# Designing a minibinder against the phosphatase KdsC

The target is KdsC, the 3-deoxy-D-manno-octulosonate 8-phosphate phosphatase of a Marinimicrobia bacterium. The site spans a stretch of loop and parts of the neighbouring helices and strand, and the binder has 82 residues. All structures and binding effects here are inferred by computation, not observed in experiments.

Target sequence: MIDKIKLIITDVDGILTDGSIYIGKDGDEYKKFNVLDGAAVKYAQFAKIQIAVISGRYSDATTSRMKELGLNELCFQGALNKIKPYEEIRSKLNLDHHEIAYIGDDLIDIPVLEKVGFPICSNDAHEYVKKISKFCTDSNGGEGVFREVVEFILKSQGRFEETLNSIKEQIYKK

Starting binder: GSAGNFKKFTPAERKKLRKAADKLYKKVKKLVKEYDKDPKLKGTAEYDKLARDEDFLEFKLEHIDKGHQTVMRTALRFLKSQ

Predicted structure:
């Protein structure tokens, strides 16, 4: 159940972004990430929930963002078959499917969504992805989907207010 | 911002949603129980879908009872797709 979640794995395009990319003449790629999701990484970490990233598309922008957030060691890109990095992450962390939430939005996400204990999608995810998701966010991709998921999990576990108090104590004790 | 202003479920709408979700849950639970009697059915796609639906509906009912607006919207979407 949701009380057992120890790991959140997120897609990038259509979850941490709205799915848009800017591609320059020389192949440079830019993405727009939401700072609400960045803040939520800290909330999850305070609650000892680990975070990993699996992207079908490779992008230096994703590499840079994940490094900035301290998530580069569990960031896998260029994976058309998302089961492979999913099983690698699961083995590395010694977790069962029921301890894992996955956030996806498109057909490439379906094999992992069908395995995890808590499959999640964005509001604007593909209809078939919504059908196999236990929870669909109110947010569209790029609008703080990861933040919404983290807050939902923490509230469902009864840990949201405790997490906020811990953050306040650390800030105000300085 | 967010995707807009979602209408909150009224108590009457919550009760109606709860009743519809519960009716489907009991139907799915009965089917899963019947499938559990035959070992050849376990691991089939049909069984996996029923077991998933049972788990999803149990989760949705719990959070409808808690008044969780986002889960209620998810549950309504799920019921309409059946």
């Amino acid at each position: 159940m949701i009380d057992k979640i120890k790991l959140i794995i997120t897609d990038v395009d259509g979850i941490l972004t709205d799915g848009s990319i800017y591609i320059g003449k020389d192949g440079d790629e830019y993405k727009k990430f939401n700072v609400l999701d960045g803040a939520a990484v800290k909330y999850a970490q305070f609650a000892k929930i680990q975070i990993a990233v699996i992207s079908g598309r490779y992008s230096d922008a994703t590499t840079s963002r994940m490094k900035e957030l301290g998530l580069n060691e569990l960031c896998f890109q260029g994976a058309l078959n998302k089961i492979k990095p999913y099983e690698e992450i699961r083995s590395k962390l010694n977790l069962d499917h029921h301890e894992i939430a996955y956030i996806g939005d498109d057909l490439i996400d379906i094999p992992v969504l069908e395995k995890v204990g808590f499959p999640i999608c964005s509001n604007d995810a593909h209809e078939y992805v919504k059908k196999i998701s236990k929870f669909c966010t109110d947010s569209n991709g790029g609008e703080g989907v990861f933040r919404e998921v983290v807050e939902f999990i923490l509230k469902s576990q009864g840990r949201f207010e405790e997490t906020l108090n811990s953050i306040k104590e650390q800030i105000y004790k300085k | 911002g967010s995707a807009g202003n979602f209408k909150k479920f009224t108590p009457a709408e919550r009760k109606k949603l709860r009743k519809a979700a519960d009716k489907l849950y009991k139907k799915v639970k009965k089917l899963v129980k019947e499938y559990d009697k035959d070992p050849k059915l376990k691991g089939t796609a049909e069984y996996d879908k029923l077991a998933r639906d049972e788990d999803f509906l149990e989760f949705k009912l719990e959070h409808i009872d808690k008044g969780h607006q986002t889960v209620m919207r998810t549950a309504l979407r799920f019921l309409k797709s059946q």

On the target, aromatic F118, F135 and F152 lie near charged K134 and D138. The binder meets them mainly with helices 2 and 3. Each step is compared with the baseline, the best design up to that point.

## 1. F6Y and H68D

With F6Y and H68D, computed binding goes up. Binder Y6, in a loop, still rests against target D138 and adds hydrogen bonds to N123 and the D138 backbone. At binder loop position 68, aspartate loses most of histidine's contact with target F152. The tyrosine hydroxyl could explain the gain, but neither substitution is tested alone. Both enter the baseline.

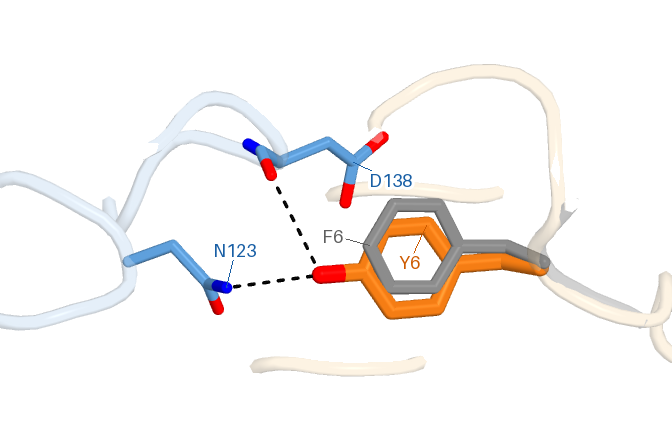
F6Y beside target N123 and D138, with the old side chain gray, the new one orange and target residues blue. Each close-up shows one of several predicted models, with close polar atoms joined by dashes; the description keeps to bonds found in a majority of the models.

## 2. K60Q and R73Q

K60Q with R73Q is expected to reduce affinity greatly. On helix 3, neutral Q73 loses the salt bridge to target D138, while on helix 2, Q60 gives up only a faint contact with target K134. The lost charge pair seems the likelier cause. Neither substitution is kept.

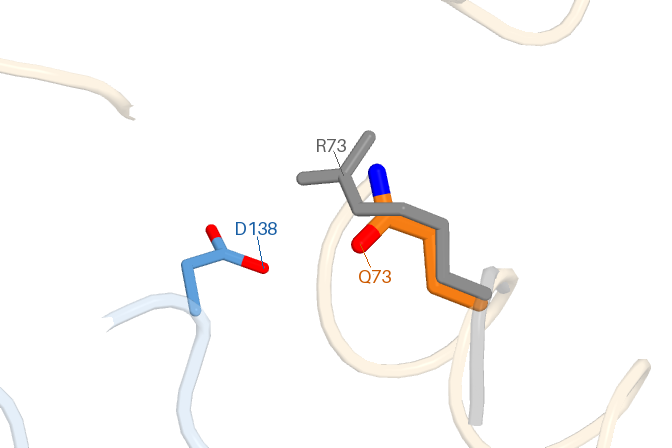
R73Q beside target D138.

## 3. Y6R and T70Y

Y6R and T70Y send computed binding sharply down, and the variant cannot be placed reliably on the target. In the baseline, which stays, binder Y6 and T70 both hydrogen-bond to target D138, and T70 on helix 3 also lies against F135. A tyrosine may be too bulky for threonine's place.

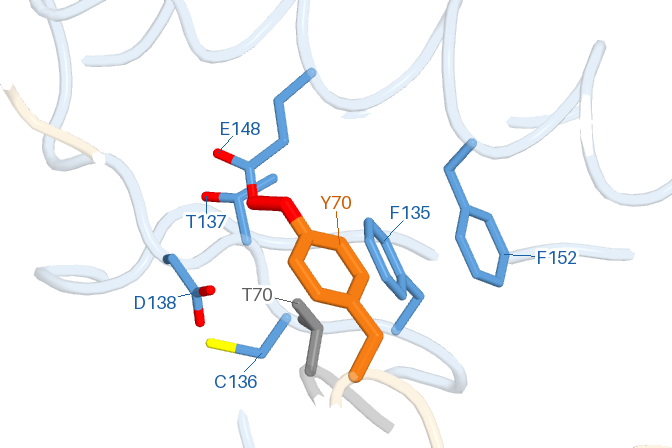
T70Y among target F135, T137, D138 and their neighbours.

## 4. Y6F and R73S

A large drop in computed binding follows Y6F and R73S, so both are discarded. No dependable complex is predicted, but phenylalanine lacks the hydroxyl of binder Y6, and serine cannot replace the R73 salt bridge. Both changes plausibly loosen the hold on target D138.

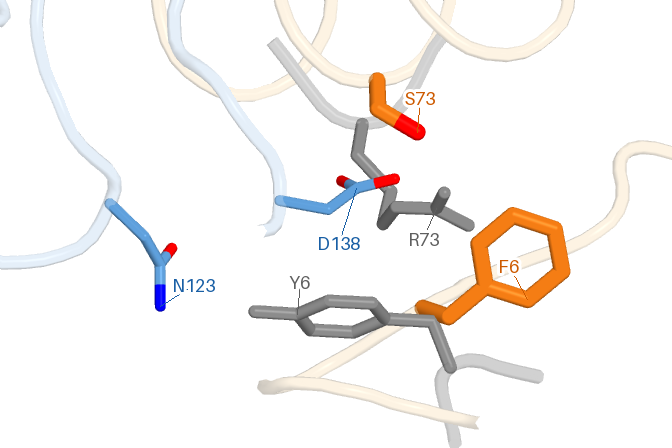
Y6F and R73S with target N123 and D138.

## 5. V71S and R77Y

Combining V71S and R77Y is expected to reduce affinity greatly, and leaves the binding geometry uncertain. On the baseline's helix 3, V71 nestles against target F135 and F152, while R77 sits near the similarly charged target K130. Putting polar serine against those rings may cost more than any relief of repulsion returns. The baseline stands.

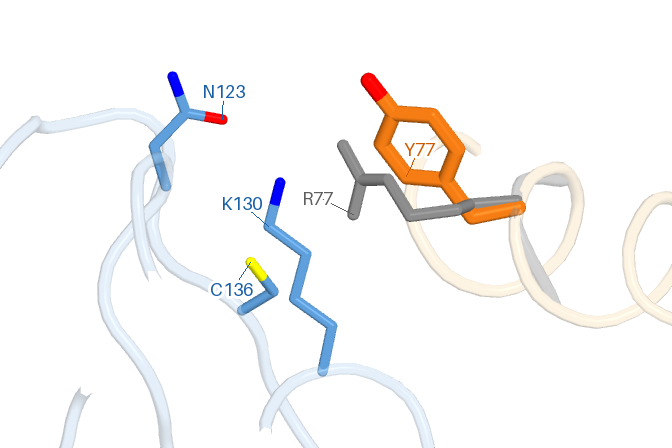
R77Y, laid onto the baseline pose, near target N123, K130 and C136.

## 6. Y6F and F56R

Under Y6F and F56R, computed binding goes far down, with no trustworthy placement, and the pair is dropped. Binder F56 on helix 2 normally covers target P119, I132, S133 and K134. Arginine would bring positive charge to a partly nonpolar patch beside a lysine, possibly compounding the loss of the binder's Y6 hydroxyl.

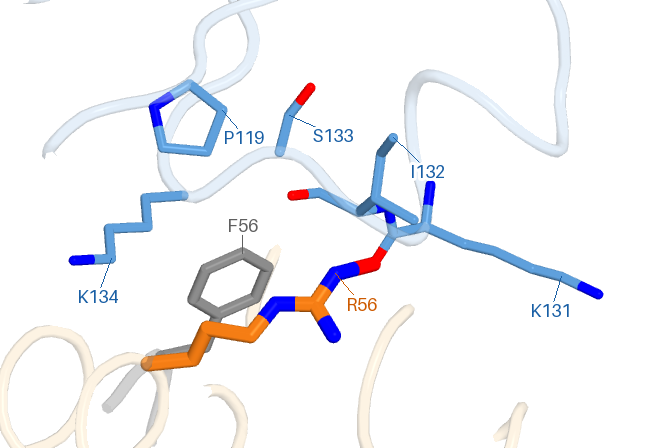
F56R with target P119 and K131 through K134.

## 7. F56K and H63G

F56K and H63G bring computed binding steeply down and are not kept. The new contacts are uncertain. Lysine may suit the patch by target K134 poorly, while glycine removes the side chain that meets target F152 and could destabilize binder helix 2.

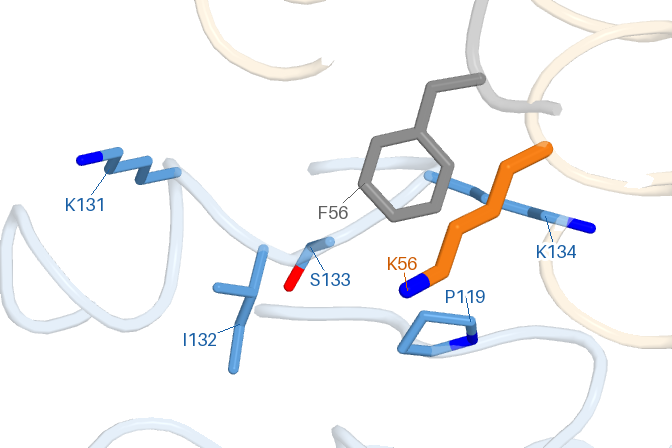
F56K with target P119 and K131 through K134.

## 8. Y6F and T74S

Y6F with T74S leaves computed binding about the same. Binder F6 stays against target D138 without tyrosine's hydrogen bonds. On helix 3, T74 rests on target C136, whereas S74 only grazes K134 through C136. Binder K60 gains a hydrogen bond to the target K134 backbone, perhaps compensating. The baseline is unchanged, but this tolerance of Y6F points toward R73S and F56R as the main liabilities in steps 4 and 6.

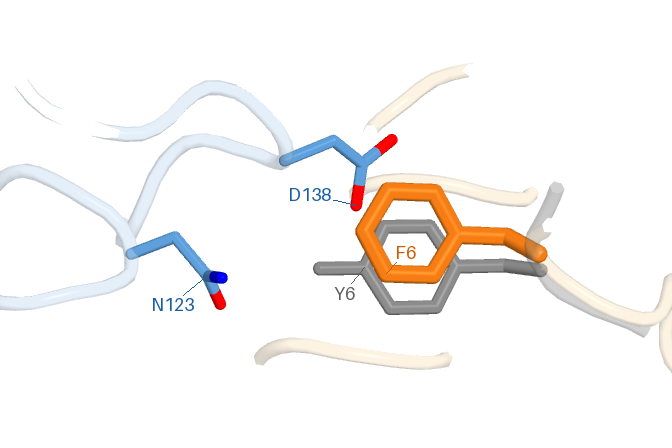
Y6F beside target N123 and D138.

## 9. S2H and A3N

S2H and A3N are expected to have little effect on affinity. The binder's N-terminal loop loses the S2 hydrogen bond to target E143 and the light contact of A3 with target D138 and S139. These contacts therefore look dispensable, and the baseline stays.

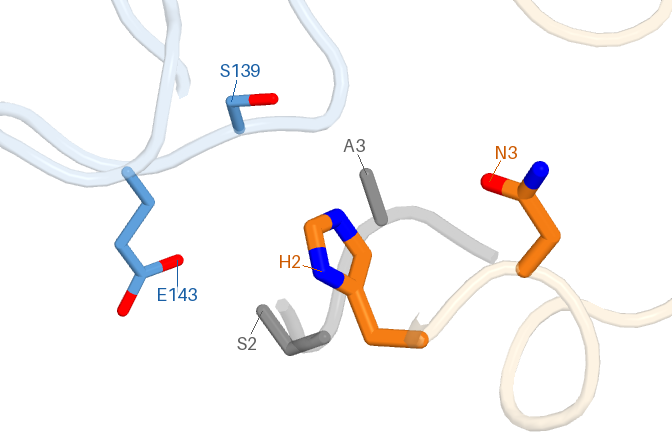
S2H and A3N near target S139 and E143, with the old binder laid onto the new pose.

## 10. A3P and F59Y

After A3P and F59Y, computed binding goes down heavily, and no reliable arrangement emerges. Binder A3 is peripheral, but F59 on helix 2 sits among target F118, K134 and F152. An added hydroxyl may fit that largely nonpolar setting badly, although proline could also alter the loop. Neither is adopted.

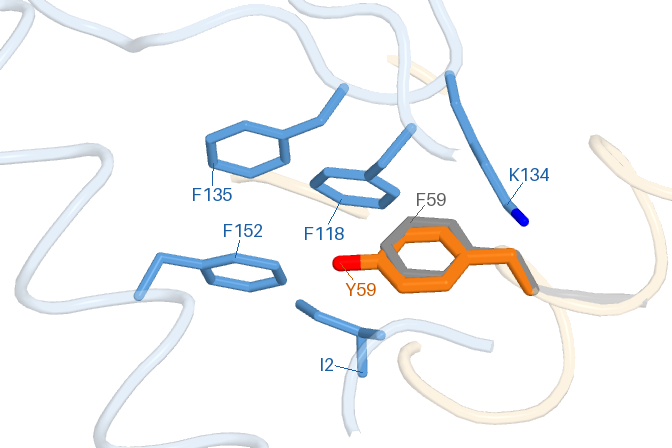
F59Y, laid onto the baseline pose, with target F118, K134, F152 and nearby residues.

## 11. F56Y and D68A

The pair F56Y and D68A is expected to reduce affinity greatly and is set aside. Binder D68 only brushes target F152, so suspicion falls on the new hydroxyl at position 56, by target P119 and I132. Without a credible model of the complex, the contacts cannot settle this.

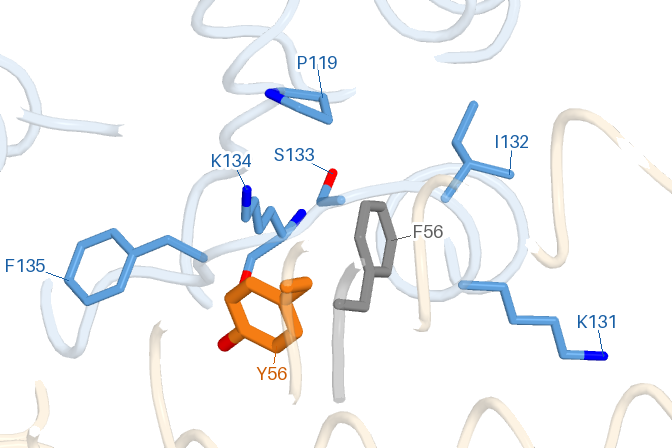
F56Y, laid onto the baseline pose, with target P119 and K131 through F135.

## 12. Y6M and F56V

With Y6M and F56V, computed binding goes down. Binder M6 touches target D138 but loses tyrosine's hydrogen bonds. Valine, much smaller than phenylalanine, loses target P119 and I132 and scarcely reaches S133 and K134. A new hydrogen bond from binder K60 to the target K134 backbone apparently falls short of compensating, and the baseline holds.

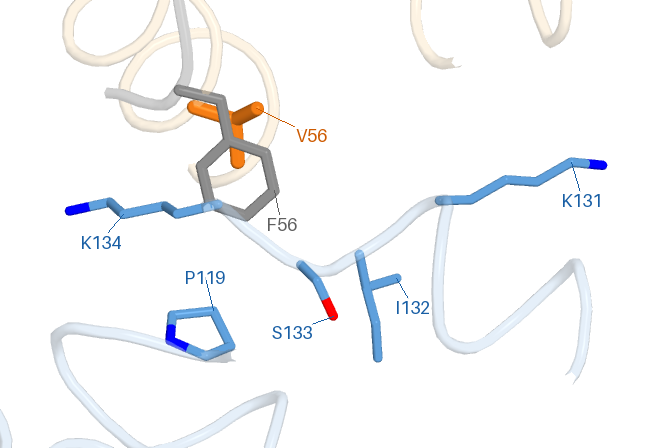
F56V with target P119 and K131 through K134.

## 13. S2A and F59L

S2A and F59L take computed binding far down, leave the placement unresolved and are discarded. Since step 9 tolerates losing the binder's S2 hydrogen bond, F59L is the likelier cause. Leucine is hydrophobic but may not reproduce the fit of a flat ring against target F118 and F152.

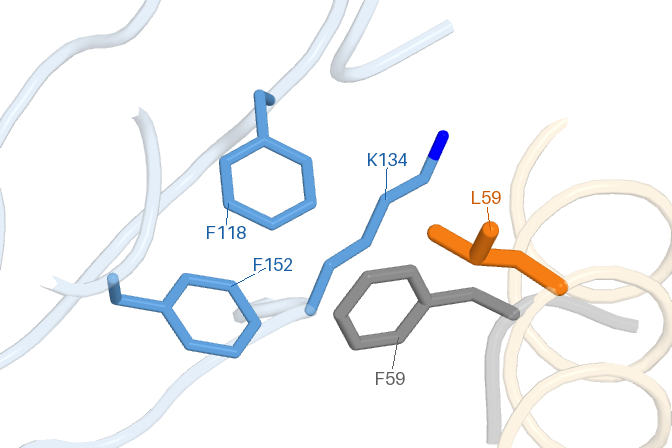
F59L among target F118, K134 and F152.

## 14. D55P and F59Y

Introducing D55P and F59Y is expected to reduce affinity severely, with no convincing bound structure. Proline removes the salt bridge from binder D55 to target K134 and may distort helix 2. F59Y again accompanies a large loss, though again alongside a proline, so its share is unknown. The baseline remains.

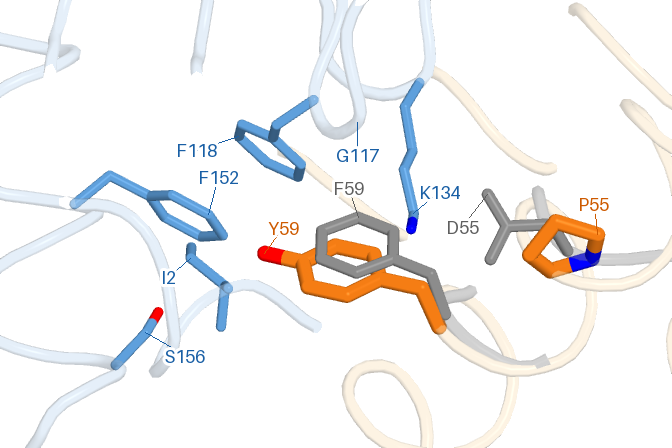
D55P and F59Y, laid onto the baseline pose, with target F118, K134, F152 and surrounding residues.

## 15. F56I and H63F

F56I and H63F together are expected to enhance affinity. Of the patch that binder F56 covers, I56 retains only target I132, but F63 keeps histidine's contact with target F152 and extends to S156. Elsewhere on helix 2, R52 gains a salt bridge to target E114, and K60 a hydrogen bond to the target K134 backbone. A more hydrophobic ring at 63 and these new links may outweigh the smaller footprint at 56. Both substitutions join the baseline.

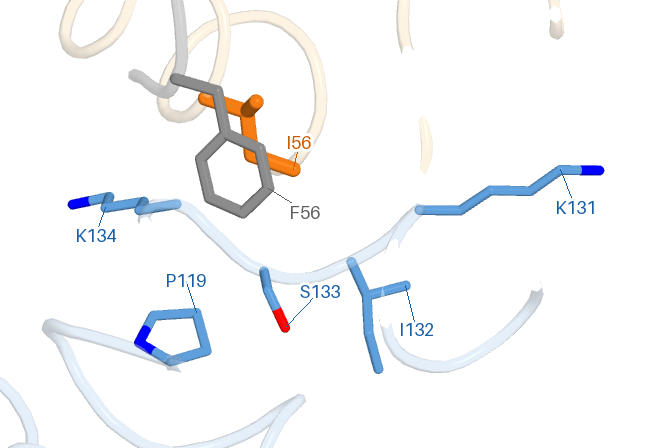
F56I with target P119 and K131 through K134.

## 16. T70Q and R73H

T70Q and R73H drive computed binding sharply down and are not retained. Binder Q70 still hydrogen-bonds to target D138 and adds a bond to E148, but H73 loses the D138 salt bridge, and binder V71 comes away from target F135. As in steps 2 and 4, losing the long, charged arginine is a plausible cause.

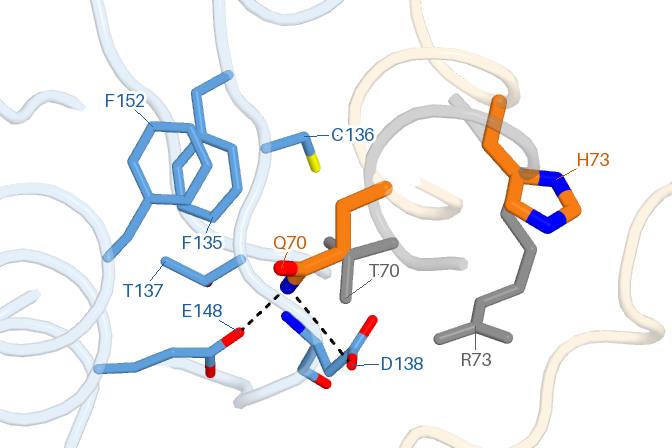
T70Q and R73H with target F135 through D138, E148 and F152.

## 17. R52P and R77Y

With R52P and R77Y in place, computed binding goes down, so the baseline is kept. Binder P52 loses the salt bridge to target E114 and the contact with I132, and may strain helix 2. Binder Y77 removes a positive charge near target K130 but forms no lasting contact of its own.

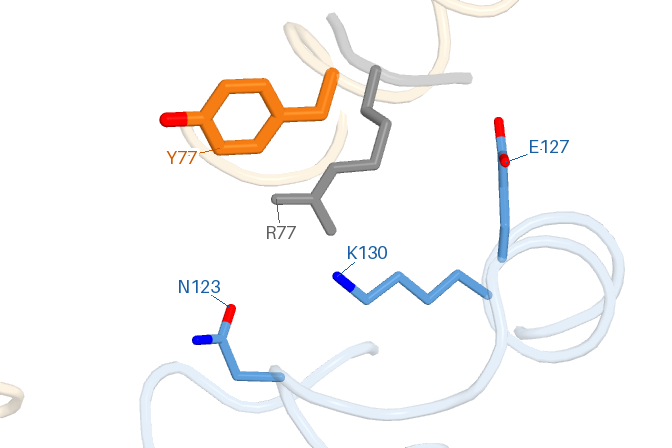
R77Y near target N123, E127 and K130.

## 18. R14Q and K60F

R14Q with K60F is expected to enhance affinity, and both are carried forward. Binder position 60 trades its backbone hydrogen bond with target K134 for packing against that residue, whose long carbon chain can suit a ring. Binder T74 gains contact with target F135 and a hydrogen bond to the C136 backbone. Position 14 on helix 1 makes no persistent target contact either way, so K60F is the likelier contributor, though it is not isolated.

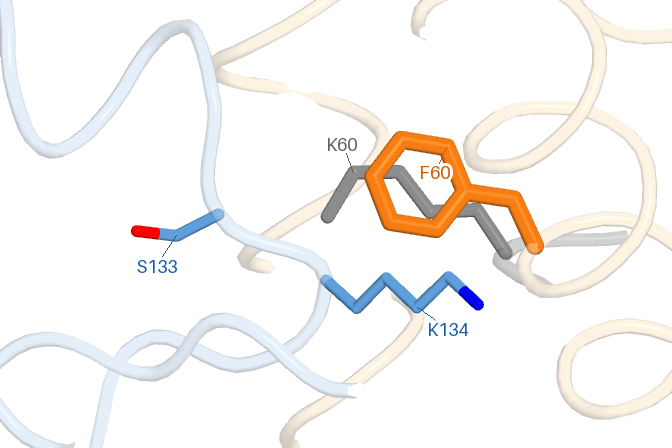
K60F beside target S133 and K134.

## The resulting design

The best design comes from step 18 and carries F6Y, R14Q, F56I, K60F, H63F and H68D. Its computed binding is far above that of the start, and its interface is predicted with confidence.

Final binder: GSAGNYKKFTPAEQKKLRKAADKLYKKVKKLVKEYDKDPKLKGTAEYDKLARDEDILEFFLEFIDKGDQTVMRTALRFLKSQ

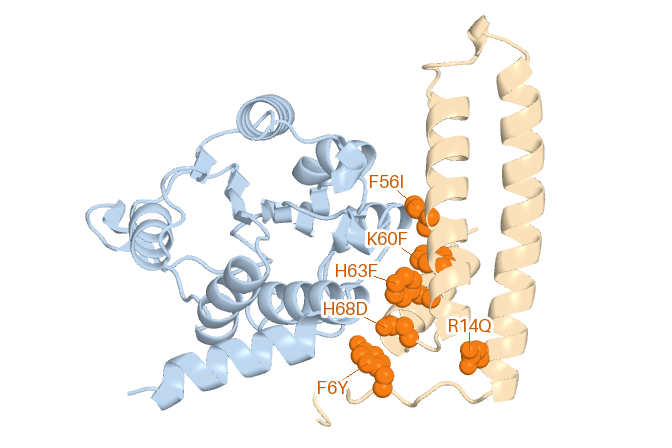
The final complex, with the target pale blue, the binder pale orange and side chains that differ from the start as orange spheres.

## What this target wants from a binder

The predictions favor a hydrophobic centre: binder F59 against target F118 and F152, F63 against F152, F60 against K134, and V71 against F135 and F152. Binder position 56 favors a sizeable nonpolar side chain by target I132, either phenylalanine or, alongside F63, isoleucine.

Around that centre they favor complementary charges, with binder R73 meeting target D138, D55 meeting K134 and R52 meeting E114. Support is strongest for R73, since every variant lacking it shows a large loss in computed binding. Binder T70 adds a hydrogen bond to target D138 from a compact side chain. Binder Y6 and T74 also form hydrogen bonds, but appear more replaceable, as do positions 2 and 3.

The predictions disfavor variants with charge, tyrosine or valine at binder position 56, tyrosine or leucine at 59, larger residues at 70, serine at 71, or proline or glycine along the binding face of helix 2. Because the substitutions come in pairs, each of these single-position preferences remains an inference.